Designing a nanobody against Hymenobacter YggL

The target was YggL, a 50S ribosome-binding protein from Hymenobacter, possibly represented here by just one domain.

Target sequence: MLLKHVRWQRNNCSRLAENLIIQAIRKRLRKKLRLREFQEMGFHVDFKVDIPANSEVEDAFFDKLFDFVDERELSIGGNMSNFYVSRGERNSTTDADREALSHWLQQQPEVSAVRVWPLDDTWHGPFKWL

Starting nanobody: QVQLVESGGGLVQAEGSLRLSCLVSGDAYNIQMIGWYRQAPGKQREFVARIIFDTSISYADSVRGRFTISKDNSKKTLYLQMGSLQPEDTAVYYCRLRYRGSYWGQGTQVTVSS

Predicted complex (target, then binder):
Amino acid sequence: MLLKHVRWQRNNCSRLAENLIIQAIRKRLRKKLRLREFQEMGFHVDFKVDIPANSEVEDAFFDKLFDFVDERELSIGGNMSNFYVSRGERNSTTDADREALSHWLQQQPEVSAVRVWPLDDTWHGPFKWL
Amino acid sequence: QVQLVESGGGLVQAEGSLRLSCLVSGDAYNIQMIGWYRQAPGKQREFVARIIFDTSISYADSVRGRFTISKDNSKKTLYLQMGSLQPEDTAVYYCRLRYRGSYWGQGTQVTVSS
């Protein structure tokens, strides 16, 4: 019945104050749940790589890849040629990041069959690439 | 901020063994790569062993079968078990971690006498 007392005495200024409080609570909740303006977008990447596994040549290739990823302030995780790309700490990847990584991978002589999946929600999915 | 501290280096006879440790301090979650590199006097730094994505282990050809990389996540420590050591393994050994950039330790000296 507390709400009835508030509605009883409300005027236009009181309704604006109540709406601002509700918006603040909804914003904090959206931030905790990674929703809407707090969404964190990522994307999946897979490709074929023509180098011997566990070799010094493989190490050199992945040093180049990690340097590229680090320079764009991206993070990757998964397997060597099948990984998810994110930015972390309440930041999203973009279509520009997808295009840059796709272009870079396609320029590598060791790499073929590059697929860079559409952006998805890192926290909630759907992860269509699974 | 992430810091790496190596230990366990020293003087050892040929055919001997050593175990190197690298303590990772600071908050580093979802590490992309952690590994060991070495630099002998007058030479370029070279790859020794690495763990990528906590799933793939790789070794340089010169150490495959003699060295074993491992880690203990509860102690935040990377290890390099070095066996059948030879004088050409003499170098400063560095721990390297890739997590939003690259971090290097200060190095630990390993000297193998014949």

The site combined an acid-rich helix, running from target E56 to D70 and displaying F62 and F66, with a neighbouring strand and loops that included N54, I76, M80 and R87. Residues are numbered sequentially along each chain, not by an antibody scheme.

Nothing was measured in a lab: all structures were computed, and each effect was judged from the predicted interface. Every variant was built on, and compared with, the best design up to that point, the incumbent.

1. The first variant was Y29->S + Q32->H + S56->N. In the binder's CDR1, Y29 had no stable contact and Q32 rested on target F66; in CDR2, S56 lay against target M80. The verdict on this target was a probable improvement, and the variant became the incumbent. H32 kept F66, reached target I76 and hydrogen-bonded to its backbone, while N56 stayed on M80 and S29 remained out of contact. The histidine's new grip was a plausible cause, though the substitutions were not tested separately.

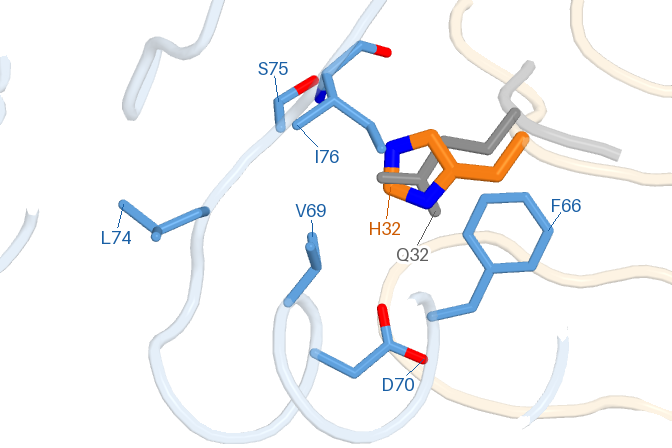
Q32->H is shown with target F66, V69, D70 and L74 to I76, with the old side chain gray, the new one orange and target residues blue. Here and below, any dashes link polar atoms that lie close in one sampled model; the discussion ignores those that don't recur across predictions.

2. Next came R50->S + R100->K + G101->S. Binder R50, in CDR2, formed salt bridges with target E58 and D59. In CDR3, R100 hydrogen-bonded to the backbone of target R87, and G101 bonded through its own backbone to target D70. Adding these substitutions was expected to make binding far weaker, and they were dropped. The model could not place the variant reliably. Losing the charge at 50 may have mattered, but so may either CDR3 change.

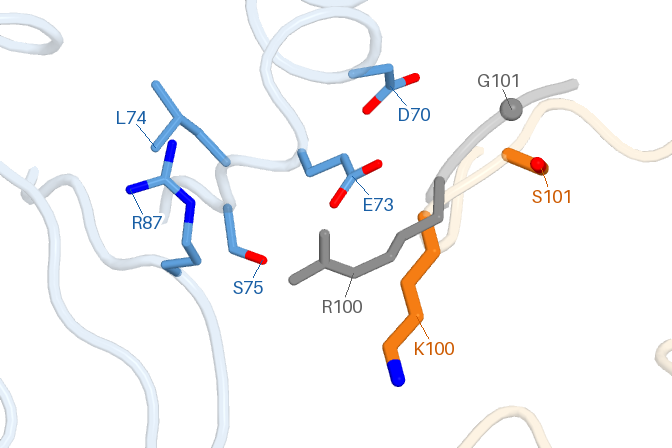
R100->K + G101->S is shown with target D70, E73, L74, S75 and R87.

3. In N56->T + R98->K + G101->R, binder N56 had been touching target M80, and G101 bonding to target D70. R98, in CDR3, had lain on target F66 while pairing with D63, D67 and D70. Here is what the combination did: it sharply lowered predicted affinity, and the incumbent stayed. No trustworthy binding mode emerged. Extra positive charge near an acidic helix was apparently not enough, perhaps because its placement mattered.

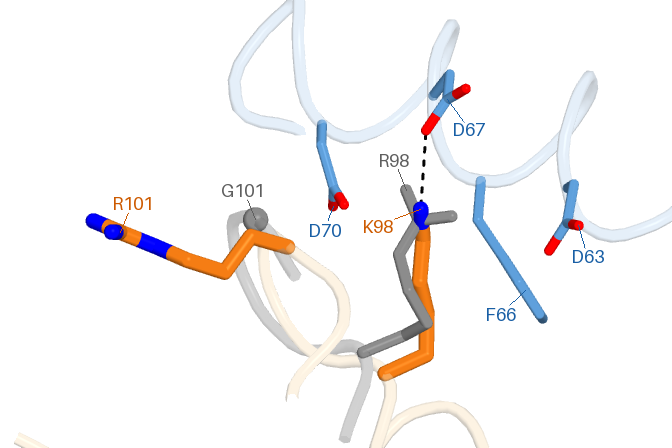
R98->K + G101->R is shown with target D63, F66, D67 and D70.

4. G101->H changed only the CDR3 glycine whose backbone bonded to target D70. The result was a probable impairment, so glycine was retained. H101 merely grazed D70, and although binder H32 picked up a hydrogen bond to that aspartate, the backbone bond was gone. Glycine, having no side chain, may have let the loop approach in a way histidine could not.

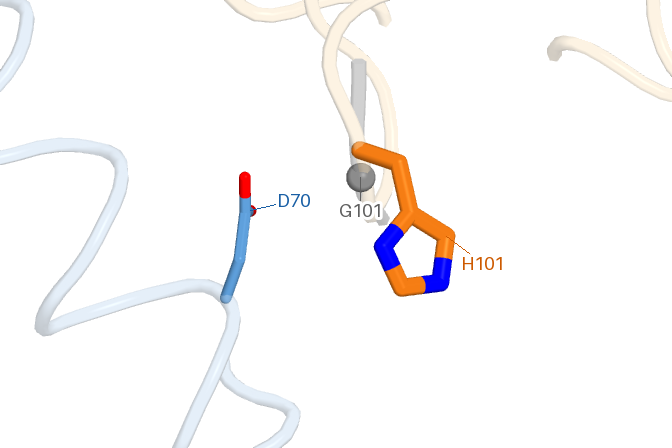
G101->H is shown with target D70.

5. R50->E reversed the charge of the CDR2 residue that paired with target E58 and D59. This was predicted to make binding much weaker, and it was discarded. The model found no convincing arrangement for the complex. The likely reason was electrostatic: a carboxylate facing those acids would turn attraction into repulsion.

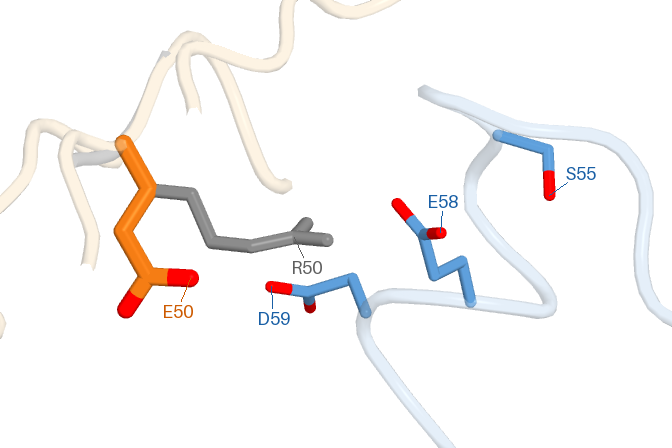
R50->E is shown with target S55, E58 and D59, with the variant overlaid on the earlier design's pose.

6. I52->E replaced a CDR2 side chain nestled against target F62, F66 and M80. Modelled affinity fell steeply, and isoleucine stayed. E52 held on to F62 alone and came close to the like charge of target E58. Binder R50 gained contact with F62, but binder N56 lost M80. A charged group was probably costly in this greasy patch, especially beside another acid.

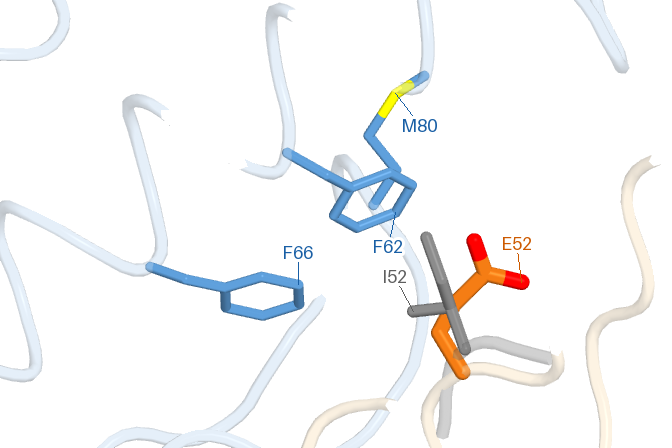
I52->E is shown with target F62, F66 and M80.

7. F53->N exchanged the CDR2 ring that spread across target F66, I76, G77, N79 and M80. On this target it was a probable severe impairment, and it was not kept. The variant could not be docked with confidence. A small, polar asparagine presumably could not cover the surface that phenylalanine had buried between helix and strand.

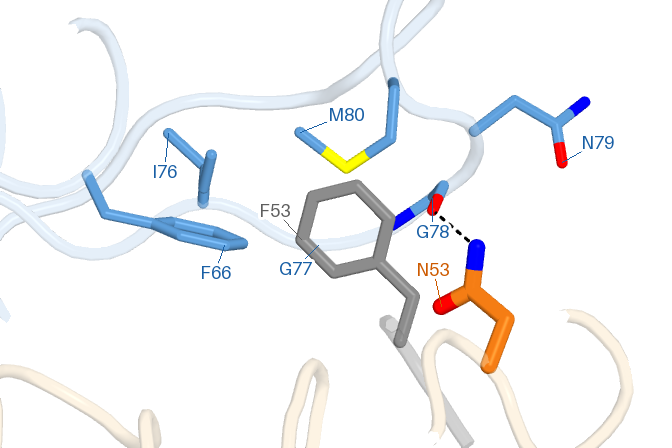
F53->N is shown with target F66 and I76 to M80.

8. R50->K + F53->Y + S58->D altered CDR2 at several points. Binder R50 had paired with target E58 and D59, F53 had covered the patch around target F66 and M80, and S58 had hydrogen-bonded to target N54. Adding the set was expected to weaken binding greatly, so the incumbent stood. The pose became uncertain. Lysine's shorter reach, tyrosine's hydroxyl and a new acid near an acidic helix were all possible causes that this variant could not distinguish.

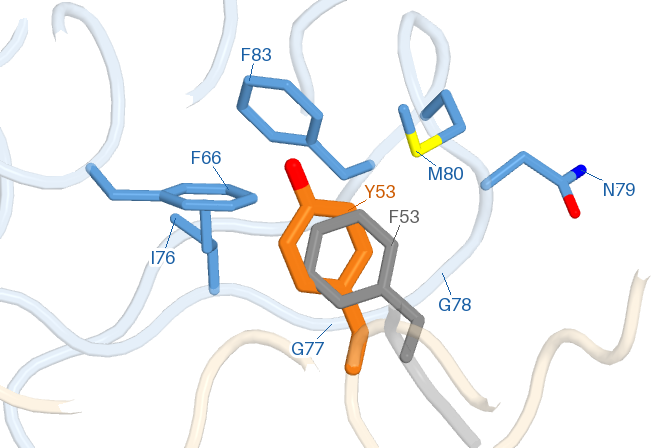
F53->Y is shown with target F66, I76 to M80 and F83.

9. R100->I swapped out the CDR3 arginine that hydrogen-bonded to the backbone of target R87. Its effect was a large drop in predicted affinity, and arginine was kept. I100 made no lasting contact with the target. A short, branched hydrocarbon side chain has neither arginine's reach nor its hydrogen-bond donors, which probably explained the loss.

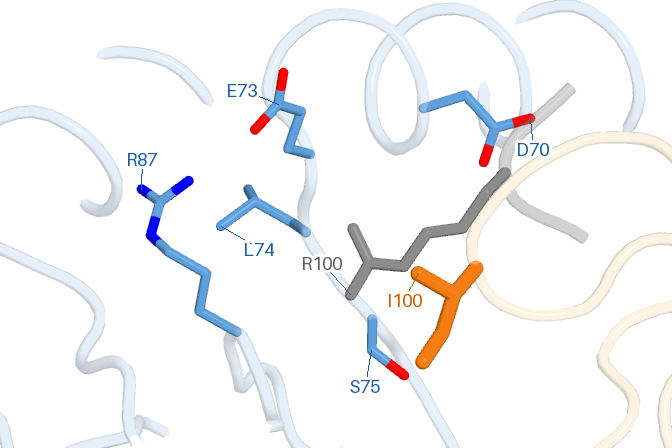
R100->I is shown with target D70, E73, L74, S75 and R87.

10. In I57->L + Y59->W + R100->Q, the binder's CDR2 residues I57 and Y59 had only brushed target N54, while R100 had bonded to the backbone of target R87. The call was a probable impairment, and the variant was set aside. L57 still skimmed N54, W59 skimmed target N54, S55 and E56, and Q100 just reached target D70. The missing R87 bond was the likeliest cause, in keeping with the isoleucine result, though the other substitutions could have contributed.

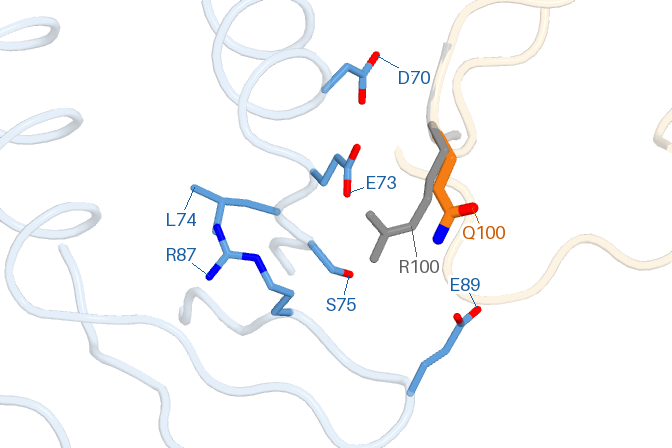
R100->Q is shown with target D70, E73, L74, S75, R87 and E89.

11. S58->V replaced the CDR2 serine that both touched and hydrogen-bonded to target N54. Valine was predicted to make binding weaker, so serine remained. V58 still sat against N54 but had no hydroxyl to bond with, and binder N56 slipped off target M80. This edge of the site seemed to prefer a small polar partner.

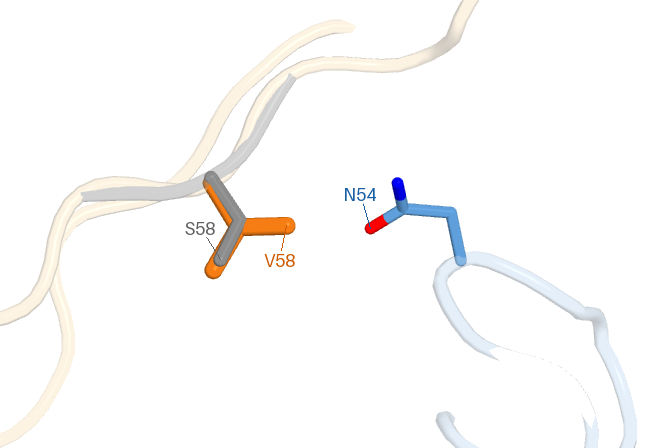
S58->V is shown with target N54, with the old binder overlaid on the new pose.

12. S58->G + Y59->F + R96->H involved binder S58, bonded to target N54; Y59, lightly touching the same residue; and R96 in CDR3, salt-bridged to target D63. Together they cut computed affinity heavily and were rejected. No dependable pose was found. Glycine lacks the serine hydroxyl, and histidine is shorter than arginine and mostly neutral, so either lost interaction could have been responsible.

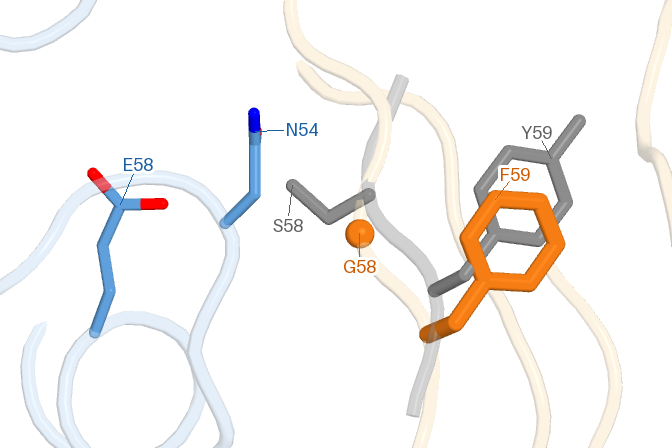
S58->G + Y59->F is shown with target N54 and E58.

13. I31->V trimmed a CDR1 residue that had no persistent contact with the target. It came out as a probable improvement and joined the incumbent. V31 made no stable contact either, but nearby binder M33 now leaned on target F66. The smaller side chain may have let the loop settle differently, an indirect effect that the contacts could only suggest.

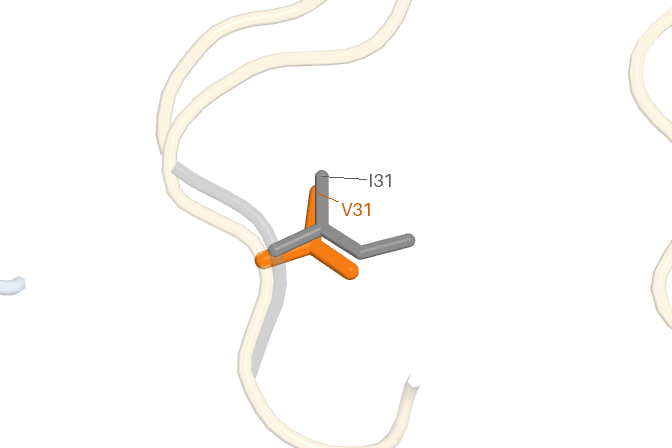
I31->V is shown, with no target residue near enough to draw.

14. D54->A removed a charge from the binder's CDR2, at a position without regular target contact. It was expected to leave binding about the same, and the incumbent was unchanged. A54 also stayed clear of the target. Even beside F53, this side chain apparently contributed little, and shedding an acid brought no evident benefit.

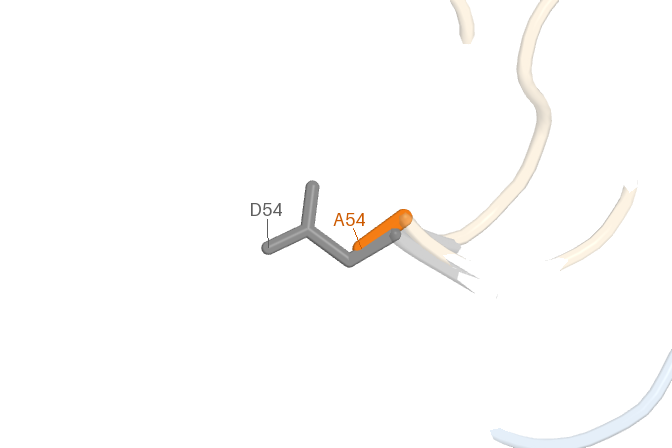
D54->A is shown, with no target residue near enough to draw.

15. H32->Y + I52->L + Y99->W touched every CDR. Binder H32 had contacted target F66 and I76, bonding to the latter's backbone; I52 now lay on target F62 and F66; and Y99 had grazed target D70 and S75. Predicted affinity was essentially unchanged, and the set was not adopted. Y32 preserved the histidine's interactions and added target V69, L52 added M80, and W99 skimmed S75 and I76. Binder A60 gained target E56, but M33 lost F66, and F53 lost target G77 and G78. Gains and losses may have cancelled.

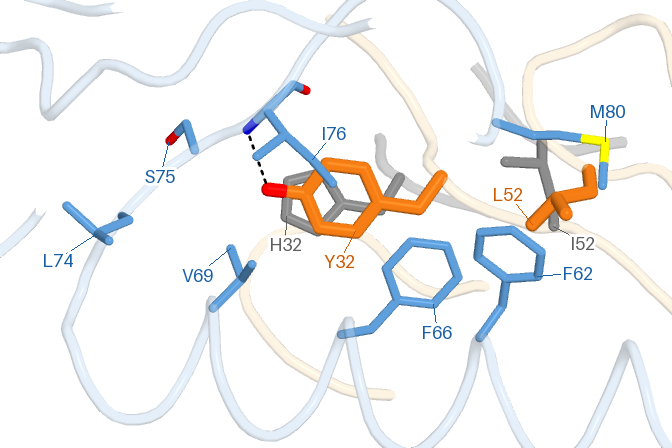
H32->Y + I52->L is shown with target F62, F66, V69, L74 to I76 and M80.

16. R50->Q put a neutral amide in place of the binder arginine paired with target E58 and D59. This was a probable major impairment, and arginine stayed. Q50 still touched D59, but the salt bridges vanished. Binder D61 gained a backbone bond to target E56 while nearing its like charge, and R98 bonded to the backbone of target F66; M33 lost F66, and R100 lost a backbone bond to target D70. Avoiding repulsion was apparently insufficient: position 50 seemed to need a positive charge.

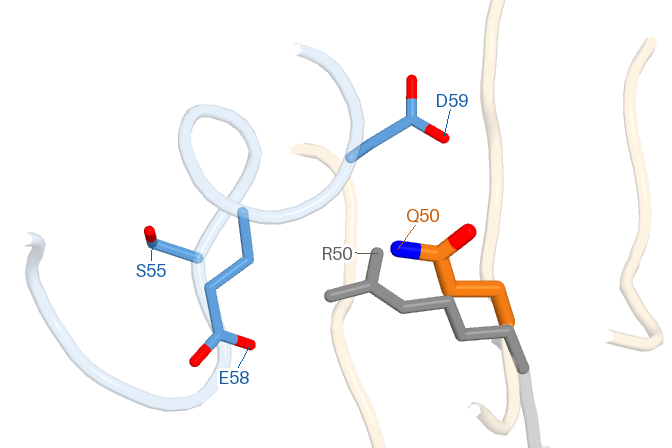
R50->Q is shown with target S55, E58 and D59.

17. Y59->N shrank the CDR2 tyrosine that had only fleeting contact with target N54. Adding it was predicted to make binding tighter, and it entered the incumbent. N59 hydrogen-bonded to N54 through its own backbone. Since tyrosine has the same backbone atoms, the gain probably came from a better-positioned main chain once the bulky ring was gone.

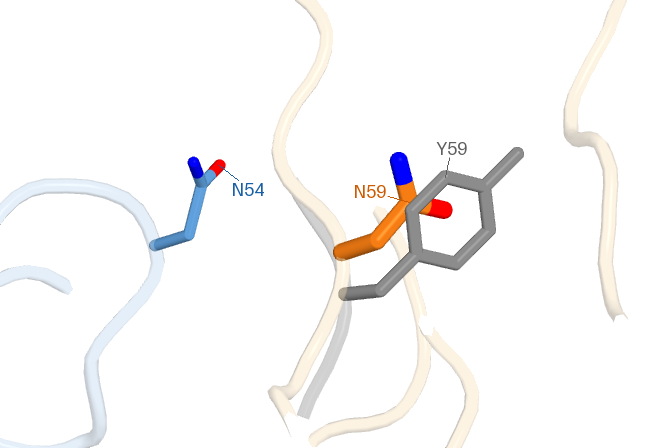
Y59->N is shown with target N54.

18. R98->K, on its own, replaced the CDR3 arginine that lay on target F66 and paired with D63, D67 and D70. It lowered modelled affinity markedly and was not carried forward. K98 kept F66, D63 and D67 but lost the bridge to D70. Binder H32 traded its bond to the target I76 backbone for one to D70, and F53 lost target M80. Arginine's broad guanidinium group probably spanned the acids as lysine's compact amine could not, which may also help explain variant 3.

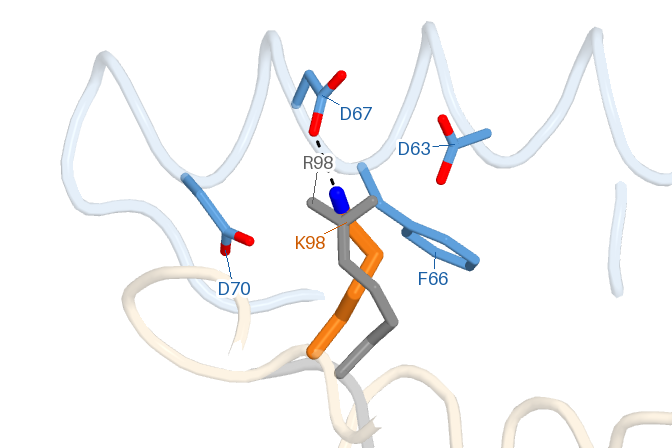
R98->K is shown with target D63, F66, D67 and D70.

The best design overall was variant 17, carrying Y29->S + I31->V + Q32->H + S56->N + Y59->N. It was predicted to bind far better than the starting nanobody, although confidence in its interface was only moderate.

Final sequence: QVQLVESGGGLVQAEGSLRLSCLVSGDASNVHMIGWYRQAPGKQREFVARIIFDTNISNADSVRGRFTISKDNSKKTLYLQMGSLQPEDTAVYYCRLRYRGSYWGQGTQVTVSS

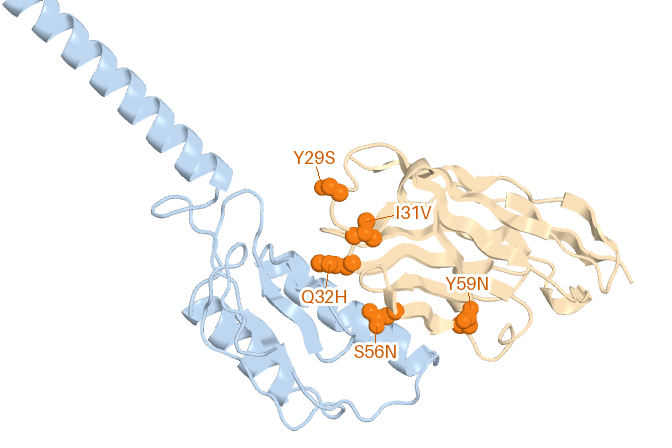
The whole final complex is shown with the target pale blue, the binder pale orange and side chains that differ from the start as orange spheres.

So what did this target want? The predictions favored arginines along its acidic helix: binder R50 facing target D59, and R98 facing D63, D67 and D70, where even lysine fell short. Binder R96 paired with target D63 but was never changed alone. They also favored R100 reaching the target backbone around R87, with glycine at 101 close to target D70.

Against target F62, F66, I76 and M80, the models preferred an aliphatic residue at binder 52 and phenylalanine at 53, supported by M33 and by a hydrogen-bonding ring at 32, histidine or possibly tyrosine. Near target N54, they favored small polar residues, serine at binder 58 and asparagine at 59, while valine at 31 seemed to help indirectly.

The changes to avoid, by these predictions, were acids at binder 50 or 52, neutralizing R50, a small polar residue at 53, bulk at 101, and any loss of the hydrogen-bonding side chains at 58 and 100.